Student: The target is a lipoprotein, or possibly one domain of it: MRSFTSTFLFLMFVCSTSYAQLSSDIIFESFKQGERTNCSSIAFIKAALNIYGLDNLFVTEKLDDSLYKITLKNNASFNLNIEELNKAKFSADFVFIKKNEESQKIRDYAVLSYAVMAKYKQIIDKQKTFDKALEDLEDGEVYTPTIYKYLGFEKGKQVEQLKRLSGSEFCGVVAWSSAHAVFVCQEFMDYYGNRKSIWSKYPGRFRIIKT

The starting design is a 70-residue minibinder: QGIEDIEDVIIVVEDFLFKIGKGSGKKLSEKQLKEFLKNPKLYAKFLKYVKKEYGEKNLKVLKELIKELQ

Where do they meet?

Tutor: All structures and outcomes here are computed predictions, with nothing measured experimentally. The binder's first helix lies across target Y191, K196 and W199, reaching the target loop at S178 and A179. The following binder loop meets target Q33, E35, T37 and Y192, while the third helix touches target W199 and K201.

Student: The first mutant is E7K+F18K, in the first helix. Binder E7 rests against target Y191 and K196 and hydrogen bonds to N194, while binder F18 covers target S178 and A179. What happens?

Tutor: It scores far below the start, with no reliable placement on the target. A lysine beside target K196 may be repelled, though losing the aromatic ring could matter too.

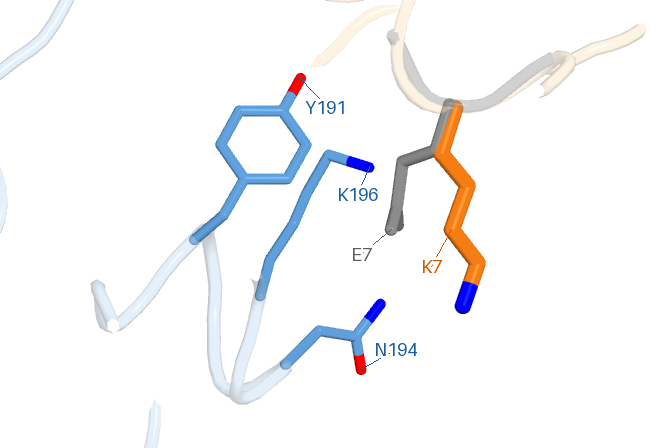
Binder E7K is overlaid on the earlier pose near target Y191, N194 and K196, with the old side chain gray, the new one orange and target residues blue. Throughout, dashed lines are the polar contacts of just the one model drawn; the text follows the consensus of the predictions, so the two can differ.

Student: What about D8T+I11L+F18L? Besides replacing that ring, it changes binder D8, which pairs with target K196 and touches W199, and binder I11, which contacts target Y191, K196 and K201.

Tutor: The calculation strongly disfavors it and finds no convincing arrangement. Losing a salt bridge or reshaping the nonpolar surface could each contribute.

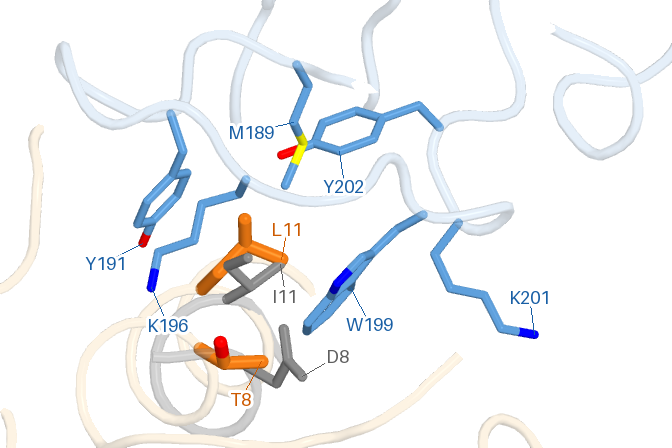
Binder I11L and D8T are shown with target Y191, K196, W199 and K201.

Student: In D15E+F18Y+G25D, the ring gains a hydroxyl. Binder D15 starts out hydrogen bonded to target S178, and the backbone of binder G25 to target Q33.

Tutor: This underperforms badly in silico. The binder's position is uncertain, so contacts cannot tell us which mutation is responsible.

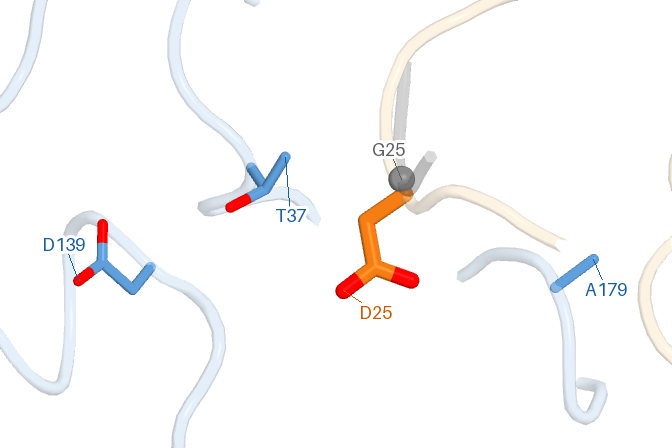
Binder G25D appears with target T37, D139 and A179.

Student: I10Y+G25R changes that loop glycine along with binder I10, which only grazes target Y191. How does it fare?

Tutor: The modelled interface improves, and this becomes the running best. Binder Y10 still only grazes the target, but R25 lies against target T37 and hydrogen bonds to the backbone of G140. Binder D8 also gains a salt bridge to target K201. Arginine's reach plausibly helps, although neither mutation is tested alone.

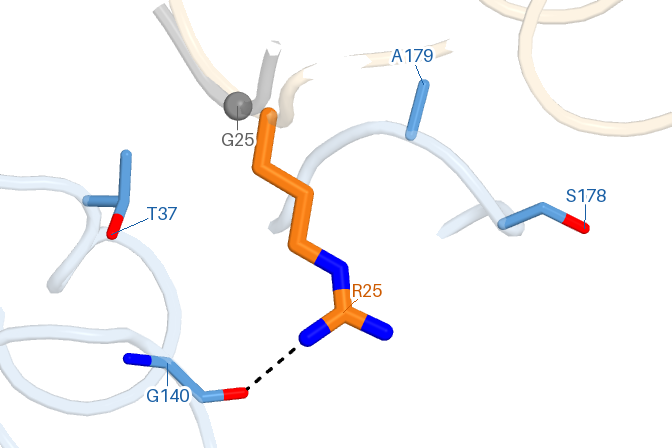
Binder G25R is drawn with target T37, G140, S178 and A179.

Student: Next is K26L+K27M+Y54M. Binder K26 touches target T37 and hydrogen bonds to the E35 backbone. Binder K27 lies on target Y191 and Y192, and binder Y54 now just brushes target K201.

Tutor: It falls far below the running best. Binder L26 contacts target E35 and T37, M27 keeps the target tyrosines, and M54 meets target W199. However, position 27 loses its backbone hydrogen bond to target Y192, and binder D8 parts from target K201, which may contribute.

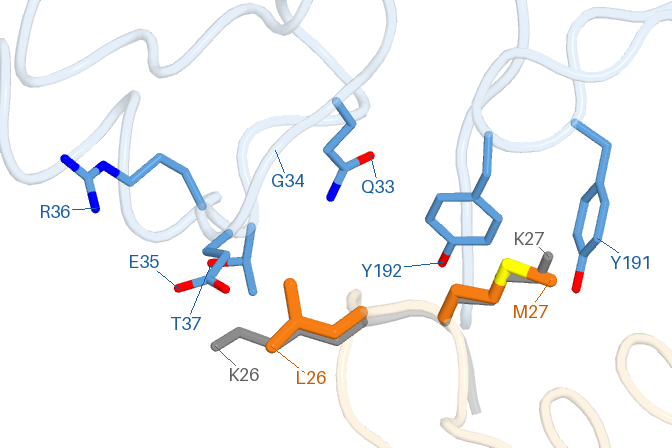
Binder K26L and K27M are shown with target E35, T37, Y191 and Y192.

Student: E7N+F18R returns to the glutamate beside target K196 and the ring over target S178 and A179. What follows?

Tutor: The modelled interface deteriorates sharply, leaving no dependable pose. The acid and the ring again disappear together, so either could be the important loss.

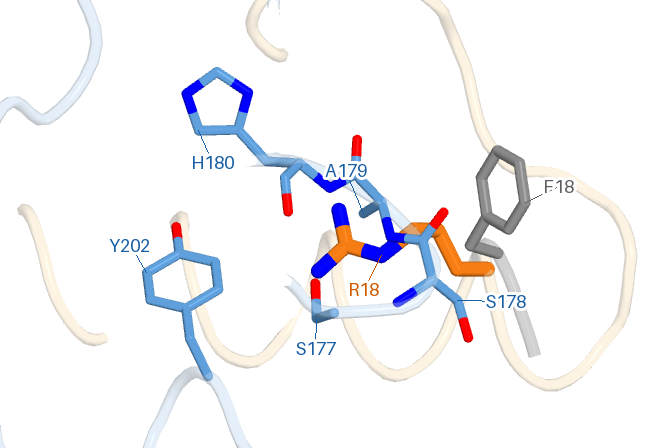
Binder F18R is overlaid on the earlier pose near target S177, S178 and A179.

Student: And D8S+F18L? It replaces the same ring and the aspartate bridging target K196 and K201.

Tutor: It is heavily disfavored by the calculation. Binder S8 hardly reaches target W199, and binder L18 only skims target S177 through A179. Binder R25 and K26 lose contacts too. Smaller side chains probably leave the helix poorly seated.

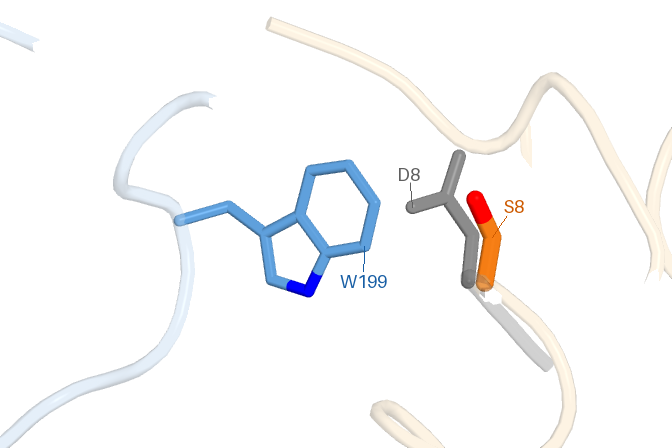
Binder D8S appears beside target W199, with the old binder overlaid on the new pose.

Student: Consider I11E+K27V. Binder I11 sits among target Y191, K196, K201 and Y202, and binder K27 lies along target Y191 and Y192.

Tutor: This scores far below the running best and has no trustworthy placement. Burying a carboxylate is likely costly, even near lysines, and valine may be too short to cover the tyrosines.

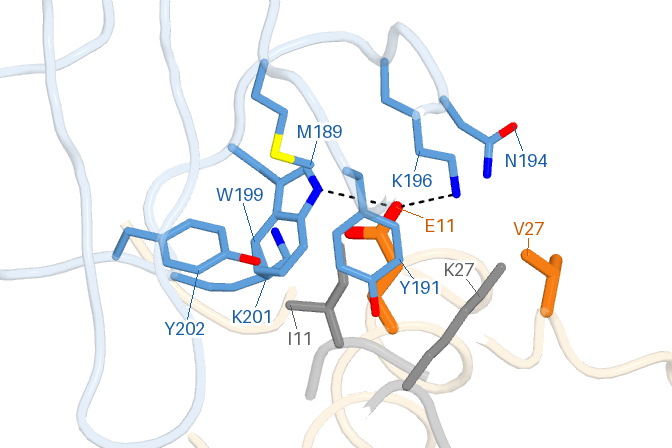
Binder I11E and K27V are drawn with target Y191, K196, K201 and Y202.

Student: What of G2S+D15L+R25V? The binder's G2 backbone hydrogen bonds to target K201, its D15 skims target S177 through A179, and its R25 reaches target T37 and G140.

Tutor: In silico it underperforms severely, without a settled pose. Valine cannot reproduce arginine's reach or side-chain hydrogen bonding, which is one possible cause.

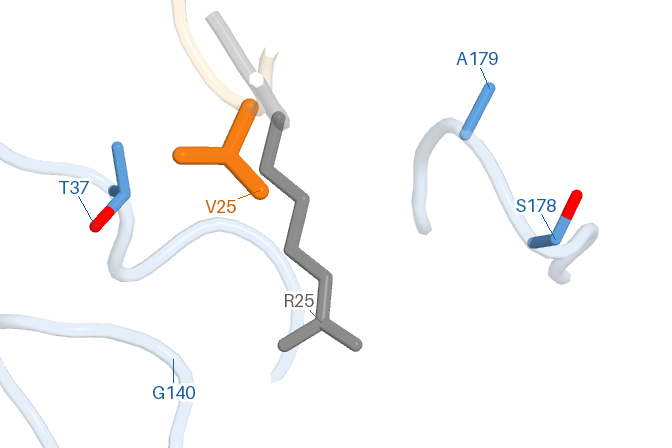
Binder R25V is shown with target T37 and G140.

Student: Q1N+F18H+K19R changes the ring again, plus binder Q1, against target S200, and binder K19, which scarcely meets target S178.

Tutor: It scores below the running best. Binder H18 keeps the ring's contacts and adds a hydrogen bond to the target S178 backbone, while binder N1 and R19 make only glancing contact. Perhaps a polar ring fits less well, or the shorter first residue costs something.

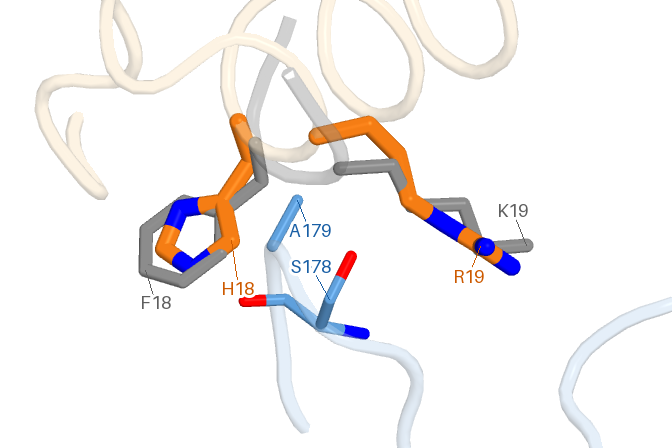
Binder F18H and K19R appear with target S178 and A179.

Student: How about K26L+K27E, replacing the loop lysines that meet target E35, T37, Y191 and Y192?

Tutor: The calculation disfavors it. Binder L26 rests on target E35 and T37. Binder E27 still touches target Y192, but loses the backbone hydrogen bond there and the contact with Y191, suggesting a looser hold on the tyrosines.

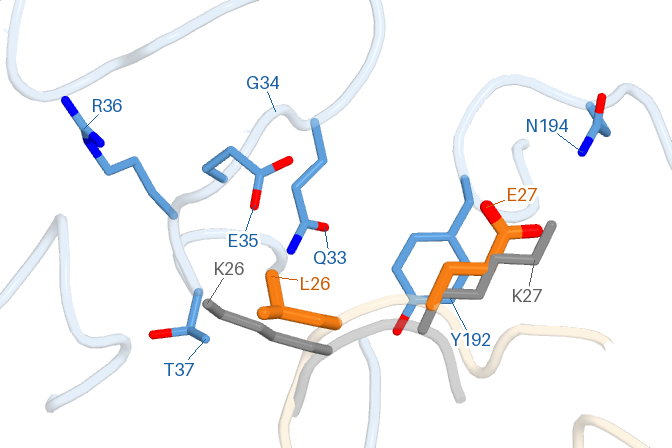
Binder K26L and K27E are drawn with target E35, T37 and Y192.

Student: Then comes Q1P+E7D+E14Q. Binder Q1 touches target S200, binder E7 spans target Y191, N194 and K196, and binder E14 hydrogen bonds to target Y191.

Tutor: The modelled interface deteriorates. Binder P1 makes little contact, D7 retains only target K196, and Q14 shifts to target A179 and Y192. Lost hydrogen bonds to target N194 and Y191 may outweigh the new interactions.

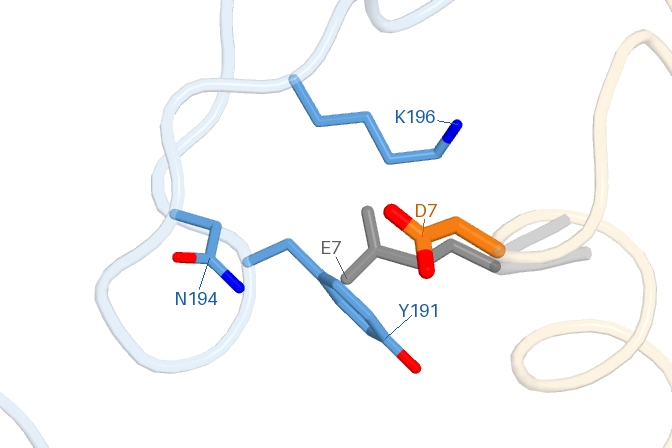
Binder E7D is shown with target Y191, N194 and K196.

Student: D15R+K26F replaces the aspartate near target S177 and the lysine at target E35 and T37. What is predicted?

Tutor: It underperforms by a wide margin in silico. Binder R15 hydrogen bonds to the target K201 backbone, and binder F26 lies along target E35, R36 and T37. These contacts do not explain the drop.

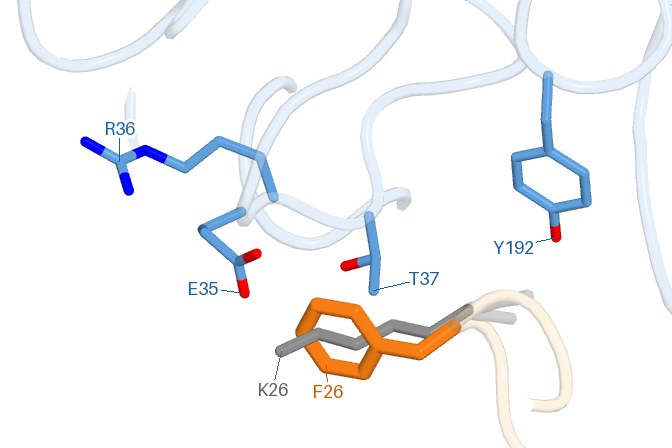
Binder K26F appears with target E35, R36, T37 and Y192.

Student: D15E+K26L+K27M changes those same positions, plus the lysine on target Y191 and Y192.

Tutor: This is favored by the calculation and becomes the running best. Binder E15 hydrogen bonds to target S177, L26 touches target T37, and M27 covers the target tyrosines. Binder E4 gains a salt bridge to target R164, though binder D8 loses its bridge to target K201. Glutamate's extra length may help. Each mutation also occurs in an earlier disfavored mutant, so the combination seems to matter.

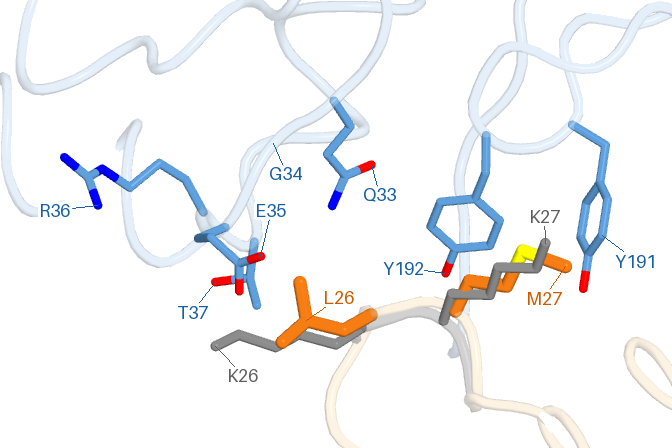
Binder K26L and K27M are drawn with target E35, T37, Y191 and Y192.

Student: What about E4K+I11E? Binder E4 has that bridge to target R164, and binder I11 now contacts target Y191, K196 and W199.

Tutor: It scores far below the running best, and no credible pose emerges. Lysine may repel target R164, while glutamate again puts charge into a largely aromatic patch.

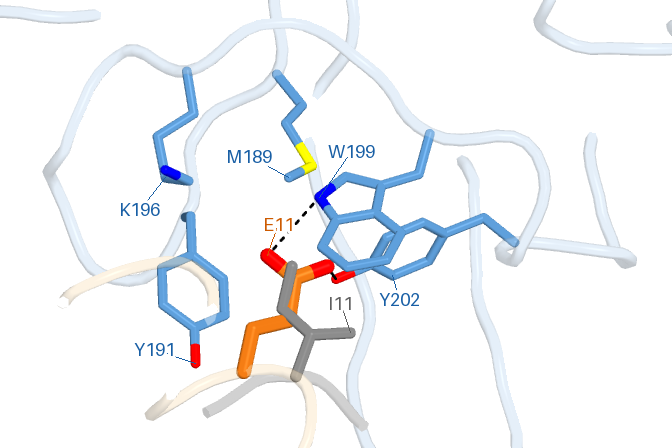
Binder I11E is shown with target Y191, K196 and W199.

Student: In V12L+Y54M, both old residues touch target W199, and binder Y54, on the third helix, also meets target K201.

Tutor: The mutant outperforms the running best in silico, and both mutations carry forward. Binder L12 and M54 keep the same partners. They may fit the tryptophan more closely, though the contacts alone do not show why.

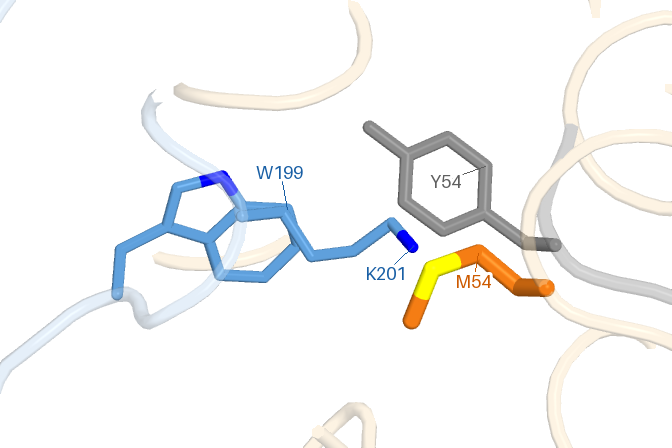
Binder Y54M appears with target W199 and K201.

Student: And Q1M+D8Q+F18E? Binder Q1 hydrogen bonds to target S200, binder D8 pairs with target K196, and binder F18 still covers target S178 and A179.

Tutor: The calculation strongly disfavors it, leaving the placement unresolved. Methionine lacks glutamine's amide, glutamine cannot form a salt bridge, and glutamate swaps a ring for a charge. Any of these could hurt.

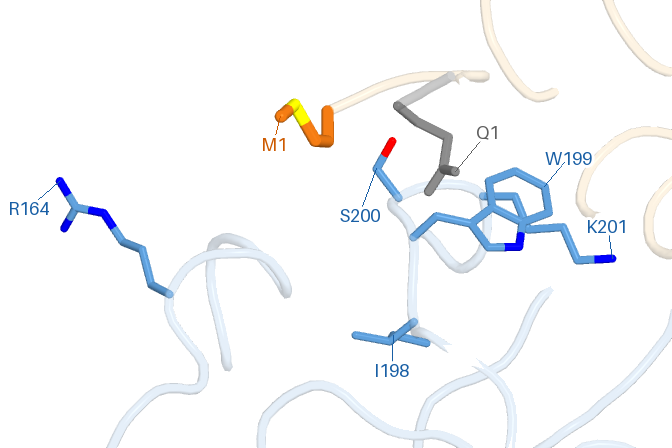
Binder Q1M is drawn with target W199, S200 and K201.

Student: Which design is best overall?

Tutor: The one carrying I10Y+V12L+D15E+G25R+K26L+K27M+Y54M, which scores far above the start and has a confidently predicted interface: QGIEDIEDVYILVEEFLFKIGKGSRLMLSEKQLKEFLKNPKLYAKFLKYVKKEMGEKNLKVLKELIKELQ

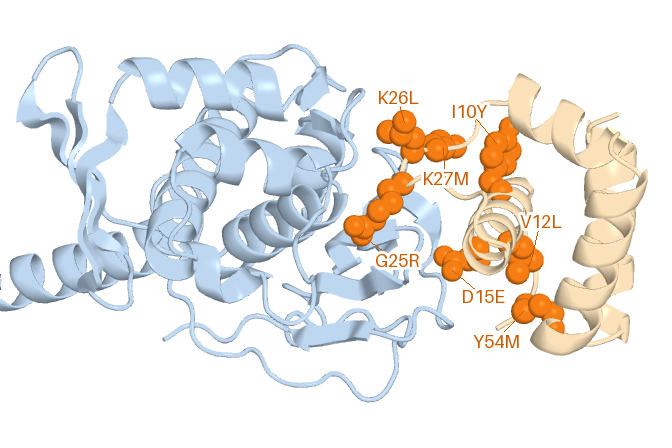
The final complex shows the target in pale blue and the binder in pale orange, with side chains that differ from the start as orange spheres.

Student: So what does this target want from a binder?

Tutor: The predictions favor acids around a nonpolar center. Binder E4 pairs with target R164, while binder D5, E7 and D8 gather around target K196. Binder I11, L12 and M54 supply nonpolar surface against target W199, and binder F18 covers target S178 and A179. Polar binder residues Q1, E14 and E15 hydrogen bond to target S200, Y191 and S177, respectively.

In the binder loop, the favored combination has arginine at 25 reaching target T37 and G140, leucine at 26, and methionine at 27 along the target tyrosines, with its backbone hydrogen bond to Y192 intact.

The predictions argue against charge at binder position 11, removing the acids at 4, 7 or 8, and replacing F18. Every mutant with such a change is disfavored, though always alongside other mutations, so each individual preference remains an inference.